# Fitting a minibinder to a SIR2-like domain

The surface this binder covers includes an exposed strand and nearby helices, where aromatic side chains lie among charged ones. It belongs to a SIR2-like domain-containing protein from Mesorhizobium.

Target sequence, possibly one domain of the protein: MRKLTELFLRKGKQKQEVENPGNIYIYKSKEEISTILITTFDVNPDHLEEIIVTTKRRLSGKNDRLIYLTNNPDFAMFRRHGVIFEYLPPLIEQRLHATDMPWQAYLRERWGLLLAKWRPRRVLAYGTTIDTFLEAAPATTVRKAPDTLKS

Starting binder, 69 residues: MSKVQQFGLELIEEVEKENPSVSKLKKIFEKYKESIQVEMVIANIEDPEKQKRFLKYTVYFIGKQYLKE

Predicted complex (target, then binder):
């Protein structure tokens, strides 16, 4: 999976309080409802609330629906700000259960379902990108008893 | 026990049943919608193997996070 976007914000820098997102994915959507998907994978907890507050303020256009996608377990943070969010397990949880399933394939399917559900016109990435998050996931099951003896 | 902890418990109890119900899970999410803000993609979980993975590695984990609050 390769990045589909460029850092368009580098040209329009207007003294922003929040760091620019690392990647911007632009999608053409046929839906009447404009949706912006904001990913916050591996965001420093000290900055997560600032990102939520700033993105709500900057992106609160009349018809834009904001959806957050995170691997941060601080659900209370998202609830305090009244934002809608979706959750994918972080790498540590994936590794704890890597013997049971191929996490990368699973998460790639979940990502496809998320895109089909929300049909965002833009994806803004804070912290690590969706591409990096998916690539880091275990690609196959690990420690399968009969097939792990390859030395 | 708070509302969000009750949500977490109800999710875990359903997932741990012998025959978990997607319909019941949807109702649990709807029951607590005003309190939780979390959304979940449920599409394509009629496939038994995909349903099992979804329950074990998404729903259960979300339930655990809320129960801890």
């Amino acid at each position: 999976m390769r990045k589909l976007t460029e850092l368009f914000l580098r040209k329009g820098k207007q003294k922003q309080e929040v760091e620019n997102p690392g990647n911007i994915y632009i999608y053409k959507s046929k839906e009447e409802i404009s949706t912006i998907l904001i990913t916050t994978f591996d965001v420093n907890p000290d900055h997560l609330e600032e990102i939520i507050v700033t993105t709500k303020r900057r992106l609160s256009g009349k018809n834009d629906r904001l959806i957050y996608l995170t691997n941060n377990p601080d659900f209370a943070m998202f609830r305090r700000h009244g934002v809608i969010f979706e959750y994918l397990p972080p790498l540590i949880e994936q590794r704890l259960h890597a013997t049971d399933m191929p996490w990368q394939a699973y998460l790639r399917e979940r990502w496809g379902l998320l895109l089909a559900k929300w049909r965002p016109r833009r994806v803004l990435a804070y912290g690590t990108t969706i591409d990096t998050f998916l690539e880091a996931a275990p690609a196959t099951t690990v420690r399968k008893a009969p097939d792990t003896l390859k030395s | 026990m708070s509302k969000v902890q009750q949500f977490g418990l109800e999710l875990i109890e359903e997932v741990e049943k012998e025959n978990p119900s997607v319909s019941k899970l949807k109702k649990i999410f709807e029951k607590y919608k005003e309190s939780i803000q979390v959304e979940m993609v449920i599409a394509n979980i009629e496939d038994p193997e995909k349903q099992k993975r979804f329950l074990k590695y998404t729903v259960y984990f979300i339930g655990k996070q809320y129960l801890k609050e």

A binder loop pairs with the target strand at Phe85, while binder helix 3 runs from target Met101 to Phe75. All structures and effects on binding here are computed, not measured. Each step alters the running best, and its swaps carry forward only if it improves on that design.

## Helix 3 and the strand-pairing loop

Problem 1. Binder Phe61 rests against target Glu93, and binder Ile62 against target Phe75. Choose a label for the predicted effect of F61Y with I62T: beneficial, detrimental or neutral.

Solution. Strongly detrimental. No reliable pose emerges. Both swaps add a hydroxyl, which may be costly to bury, though their effects cannot be separated.

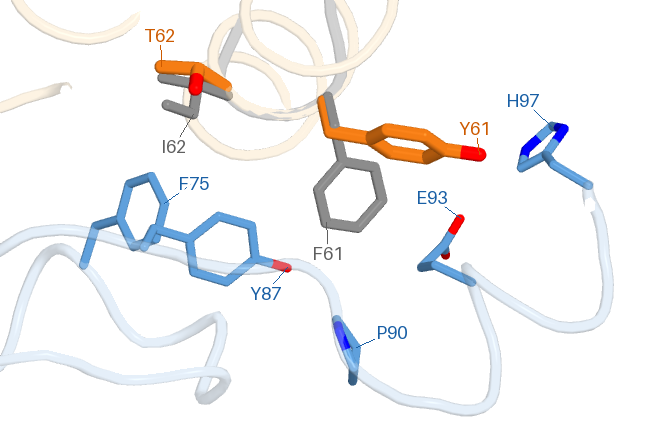
F61Y and I62T near target Phe75, Tyr87 and Glu93, with old side chains gray, new ones orange and target residues blue. Here and below, any dashes link polar atoms that lie close in one sampled model; the description keeps to bonds found in a majority of the models.

Problem 2. Binder Ile36 grazes target Arg79, and binder Thr58 hydrogen-bonds to target Tyr106. Is the I36K, T58V variant likely to gain or lose affinity?

Solution. It is predicted to lose a great deal, and its placement is uncertain. Valine lacks threonine's bonding hydroxyl, and lysine may be repelled by target Arg79.

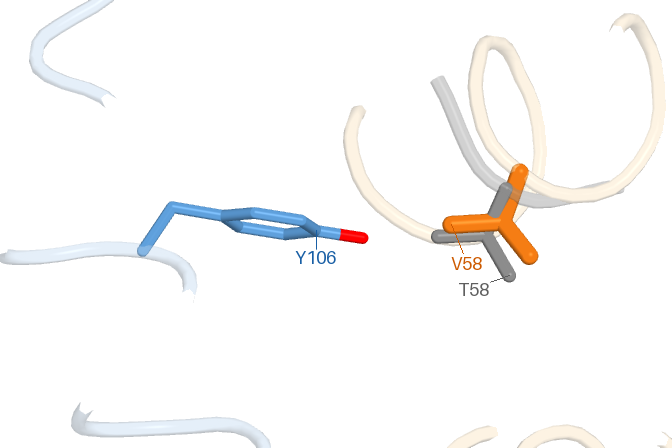
T58V beside target Tyr106.

Problem 3. Binder Gln37 touches target Arg79, Gly82, Val83 and Phe85, while binder Val38 and Ile62 meet target Phe85 and Phe75 respectively. Say what Q37N, V38L and I62V do to the interaction.

Solution. They are predicted to loosen it, leaving no dependable pose. The shorter Val62 might cover target Phe75 less well, but no swap is tested alone.

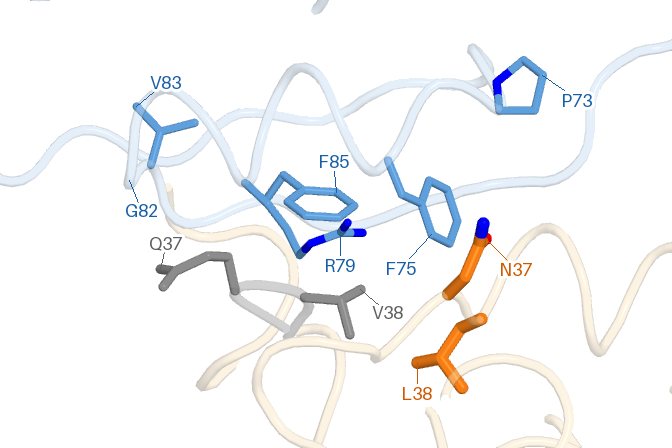
Q37N and V38L with target Arg79, Val83 and Phe85.

Problem 4. Binder Met40 brushes target Glu86 and Lys117, and binder Glu69 forms a salt bridge with target Arg79. Is M40L with E69Q a predicted improvement?

Solution. No, roughly equal. In a shifted pose, binder Gln69 loses the bridge but keeps a hydrogen bond to the backbone of target Ala76. The bridge seems dispensable here.

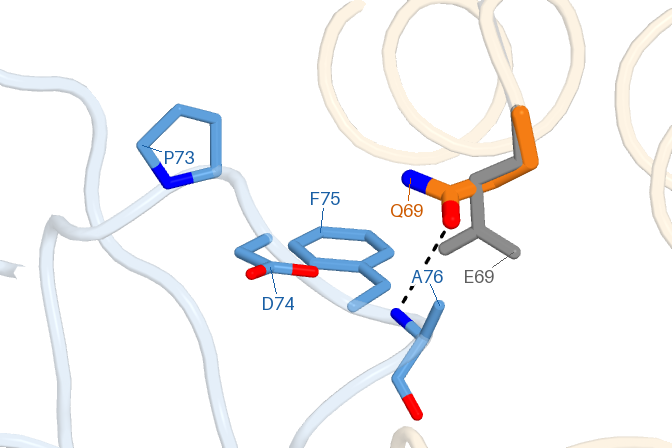
E69Q near target Phe75 and Ala76.

Problem 5. M40R replaces that lightly engaged methionine, and F61H changes the ring against target Glu93. Is the pair harmful or helpful?

Solution. Harmful, by prediction, with no trustworthy pose. Histidine may be too polar for this site, or arginine unwelcome near target Lys117.

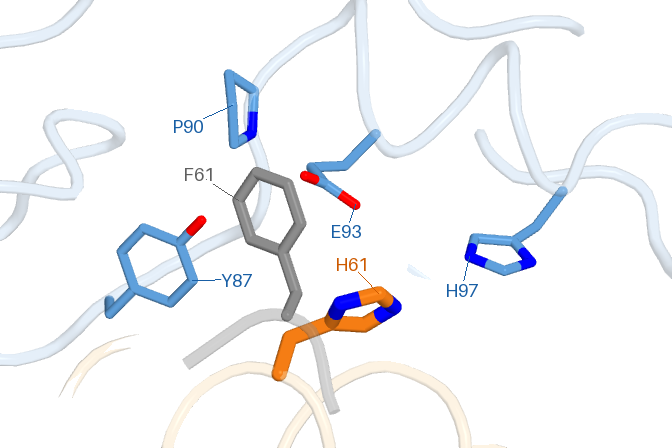
F61H among target Tyr87, Glu93 and His97.

Problem 6. Binder Val41 lies against target Leu113 and Lys117, and binder Glu69 pairs with target Arg79. Label V41I with E69R beneficial, detrimental or neutral.

Solution. Detrimental in the calculation, which cannot place the binder firmly. The reversed charge may repel target Arg79, and isoleucine may crowd the valine's site.

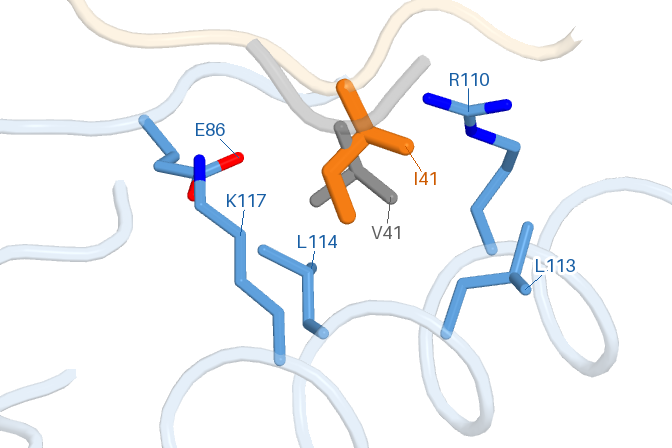
V41I beside target Arg110, Leu113 and Lys117.

Problem 7. Binder Gln37 pairs backbones with target Phe85, and binder Thr58 bonds to target Tyr106. Assess whether Q37T with T58L gains or loses affinity.

Solution. A large loss is expected, and the pose is unresolved. As in step 2, binder position 58 loses its hydroxyl, suggesting that it matters, although both steps include another swap.

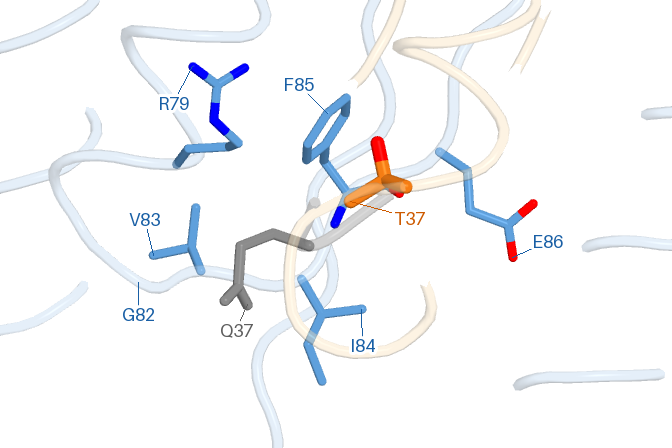
Q37T with target Arg79, Val83 and Phe85.

Problem 8. Binder Ser35 skims target Arg79, and binder Gln37 lies between that arginine and the strand. What do S35E and Q37N do to the interaction?

Solution. They tighten it greatly in the prediction, giving a new running best. The pose shifts, and binder Asn37 hydrogen-bonds to the backbones of target Phe78 and Val83 while keeping the strand pairing. Its shorter amide seems well placed. Binder Glu35 only skims target Arg79, but their opposite charges may contribute too.

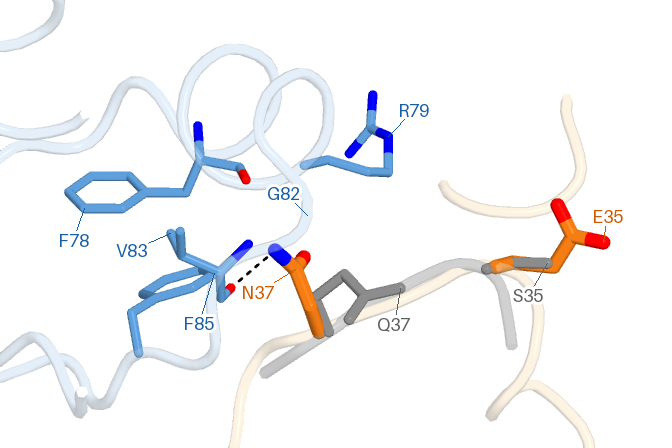
Q37N and S35E near target Phe78, Arg79 and Val83.

## The length of the loop and its flanking helices

Problem 9. Binder Val38 meets target Phe85, and binder Ile45 has no steady partner. Binder Phe61 now touches target Tyr87, Pro89, Glu93, His97 and Trp103. Are V38L, I45Y and F61I predicted to improve on the running best?

Solution. Yes, and all three carry forward. With the pose shifted, binder Leu38 also reaches target Glu86, while binder Tyr45 lies against target Glu109 and hydrogen-bonds to Arg110. Binder Ile61 makes only glancing contacts, so gains in the loop may outweigh a loss there.

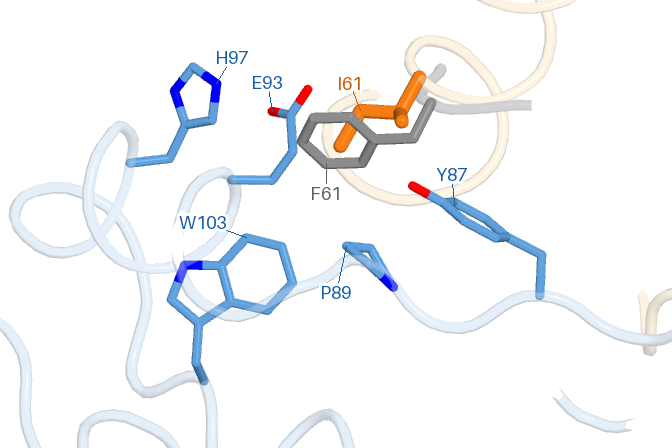
F61I among target Tyr87, Pro89, Glu93 and Trp103.

Problem 10. Binder Glu39 forms a salt bridge with target Lys117, and binder Asn44 pairs backbones with target Asn23. Is E39M with N44R harmful or helpful?

Solution. Very harmful, the prediction suggests, and no pose is convincing. Methionine cannot keep the bridge, a plausible cause, though the arginine may share the blame.

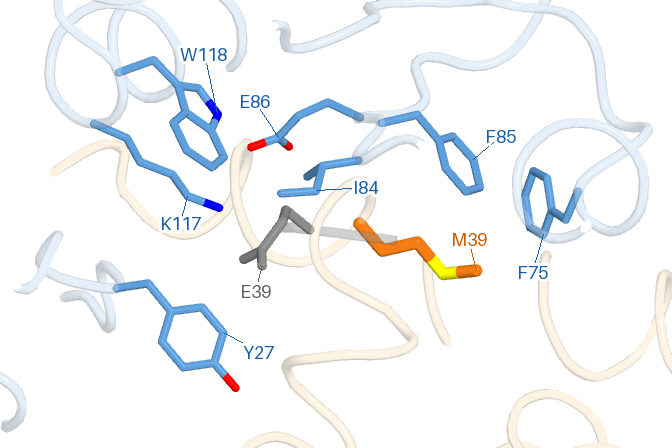
E39M with target Ile84, Lys117 and Trp118.

Problem 11. Binder Phe29 has no lasting target contact, while binder Glu39 sits against target Ile84, Glu86 and Trp118 as it bridges to Lys117. Is F29Y with E39F beneficial, detrimental or neutral?

Solution. Detrimental, as computed. Binder Phe39 keeps the strand pairing and much of the packing but loses the bridge, and binder Tyr45 loses its bond to target Arg110. Bulk appears to be a poor substitute for charge.

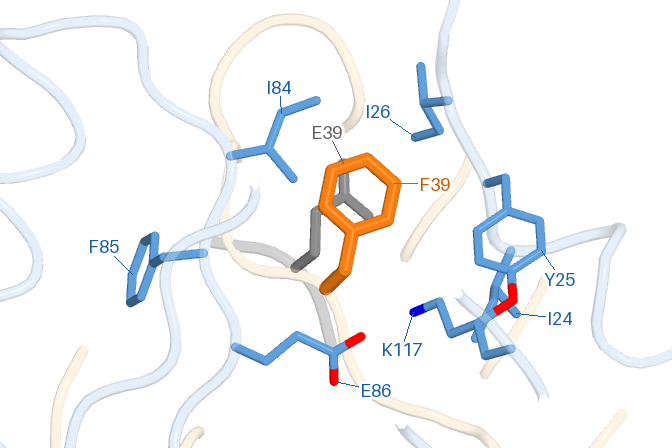
E39F near target Ile26, Ile84 and Lys117.

Problem 12. Binder Glu30 has no steady partner, binder Asn37 bonds to the target backbone, and binder Glu69 pairs with target Arg79. Will E30M, N37L and E69Y likely gain or lose affinity?

Solution. A heavy loss is predicted, without a settled pose. Leucine resembles asparagine in size but cannot make its side-chain hydrogen bonds, which may explain part of the drop.

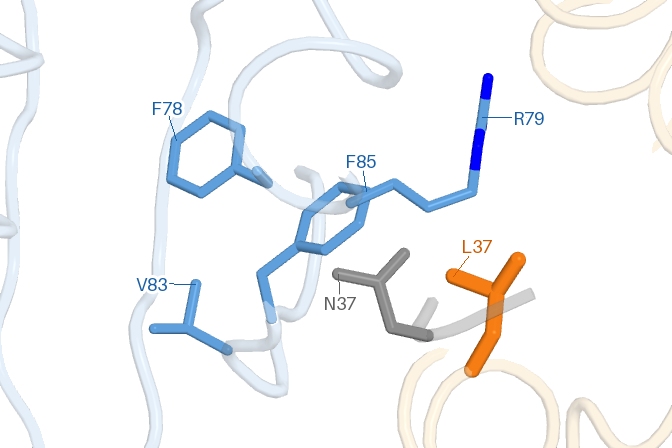
N37L beside target Phe78, Val83 and Phe85.

Problem 13. Binder Leu38 touches target Phe85 and Glu86; binder Val41, target Ile26, Leu113 and Lys117; and binder Arg53, target Met101 and Pro102. Say what L38A, V41I and R53S do to the interaction.

Solution. They loosen the modelled interaction sharply. The pose shifts: alanine keeps only target Phe85, isoleucine moves to target Arg110 and Leu114, and serine meets target Tyr106. Two shortened side chains probably cost packing, and V41I again accompanies a decline without being isolated.

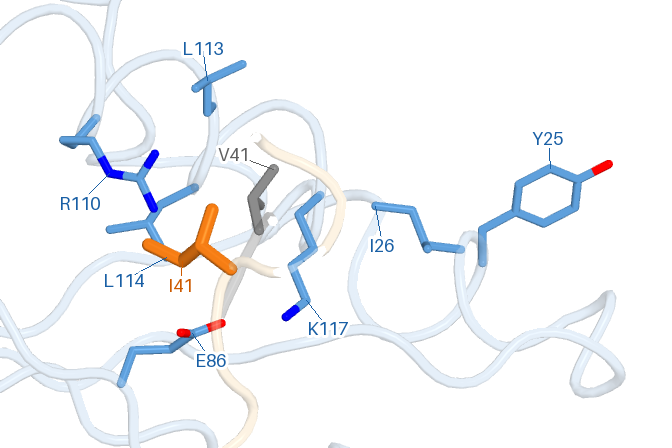
V41I with target Arg110, Leu113 and Leu114.

Problem 14. Binder Met40 grazes target Glu86, Arg110 and Lys117, and binder Asn44 pairs with target Asn23. Is M40Q with N44L predicted to be an improvement?

Solution. No, a large setback. The binder adopts a different pose in which neither new residue has a steady target contact. The contacts alone do not explain so large a fall.

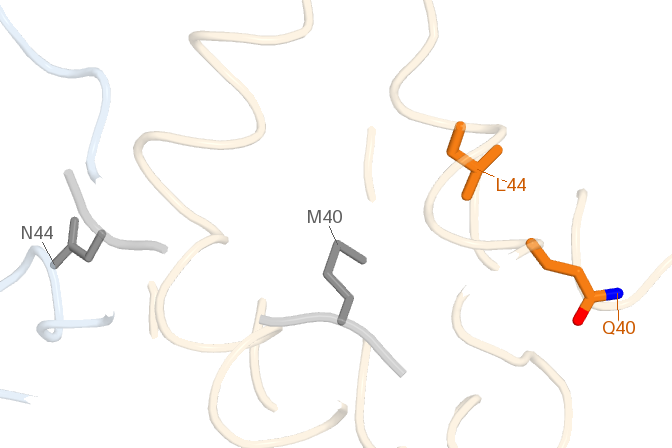
N44L and M40Q, with no target residue close enough to draw.

Problem 15. Binder Ile42 and Asn44 make backbone hydrogen bonds with target Tyr25 and Asn23 respectively. Is I42L with N44D harmful or helpful?

Solution. Neither, by prediction, so the running best stays. Both positions lose steady contact with the target, implying that this stretch of pairing contributes little.

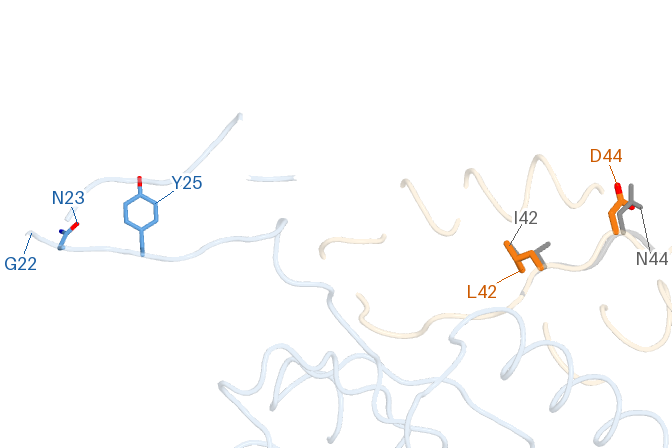
N44D and I42L near target Gly22, Asn23 and Tyr25.

## Contacts with the target's helices

Problem 16. Binder Tyr57 lies against target His97, Met101 and Trp103 and hydrogen-bonds to Asp100. Binder Arg53 covers target Met101 and Pro102, while binder Met40 is scarcely engaged. Label M40W, R53H and Y57S together beneficial, detrimental or neutral.

Solution. Severely detrimental in the prediction, with no reliable placement. Serine has neither tyrosine's ring nor its reach, making it a likely but unproven cause.

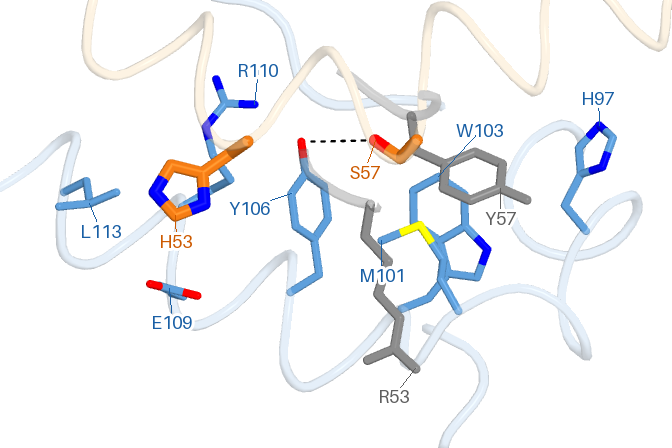
Y57S and R53H with target His97, Met101 and Trp103.

Problem 17. Binder Lys26 rests on target Tyr25, and binder Ala43 brushes target Asn23, Ile24 and Arg110. Assess whether K26F with A43M gains or loses affinity.

Solution. It is predicted to gain, and both swaps are kept. In a shifted pose, binder Phe26 meets target Phe8 and binder Met43 reaches target Leu113. Either or both may help by burying nonpolar surface.

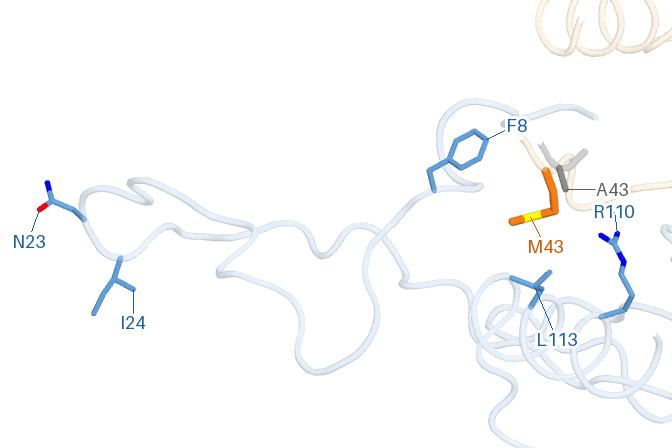
A43M near target Phe8, Arg110 and Leu113.

## The whole interface

The best design overall carries K26F, S35E, Q37N, V38L, A43M, I45Y and F61I. It is predicted to bind far better than the start, with a confidently modelled interface.

Final sequence: MSKVQQFGLELIEEVEKENPSVSKLFKIFEKYKEEINLEMVIMNYEDPEKQKRFLKYTVYIIGKQYLKE

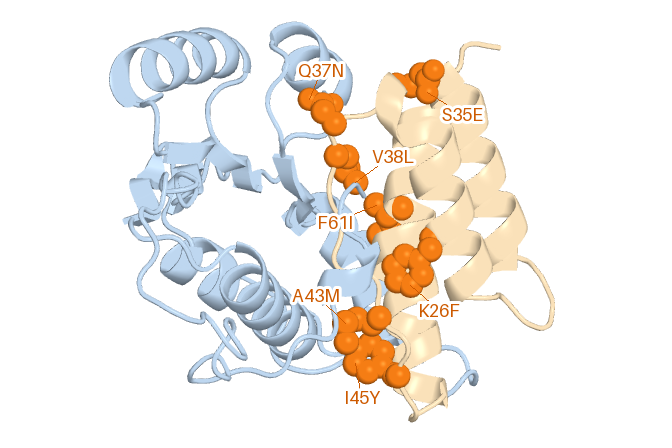
The final complex, with the target pale blue, the binder pale orange and side chains that differ from the start as orange spheres.

The predictions favor a binder loop paired with target Phe85, with asparagine at 37 to bond to the target backbone, leucine at 38 for packing, glutamate at 39 facing target Lys117 and a compact valine at 41. Binder Phe26, Met43 and Tyr45 extend the contact to target Phe8, Leu113 and Glu109 respectively. On binder helix 3, they favor tyrosine at 57 for target Asp100 and Trp103, threonine at 58 for target Tyr106, and nonpolar side chains at 61 and 62.

They disfavor designs that remove the binder's amide at 37, charge at 39, ring at 57 or hydroxyl at 58, make 61 or 62 more polar, or put arginine at 69 beside target Arg79. Because the swaps come in groups, each preference remains an inference.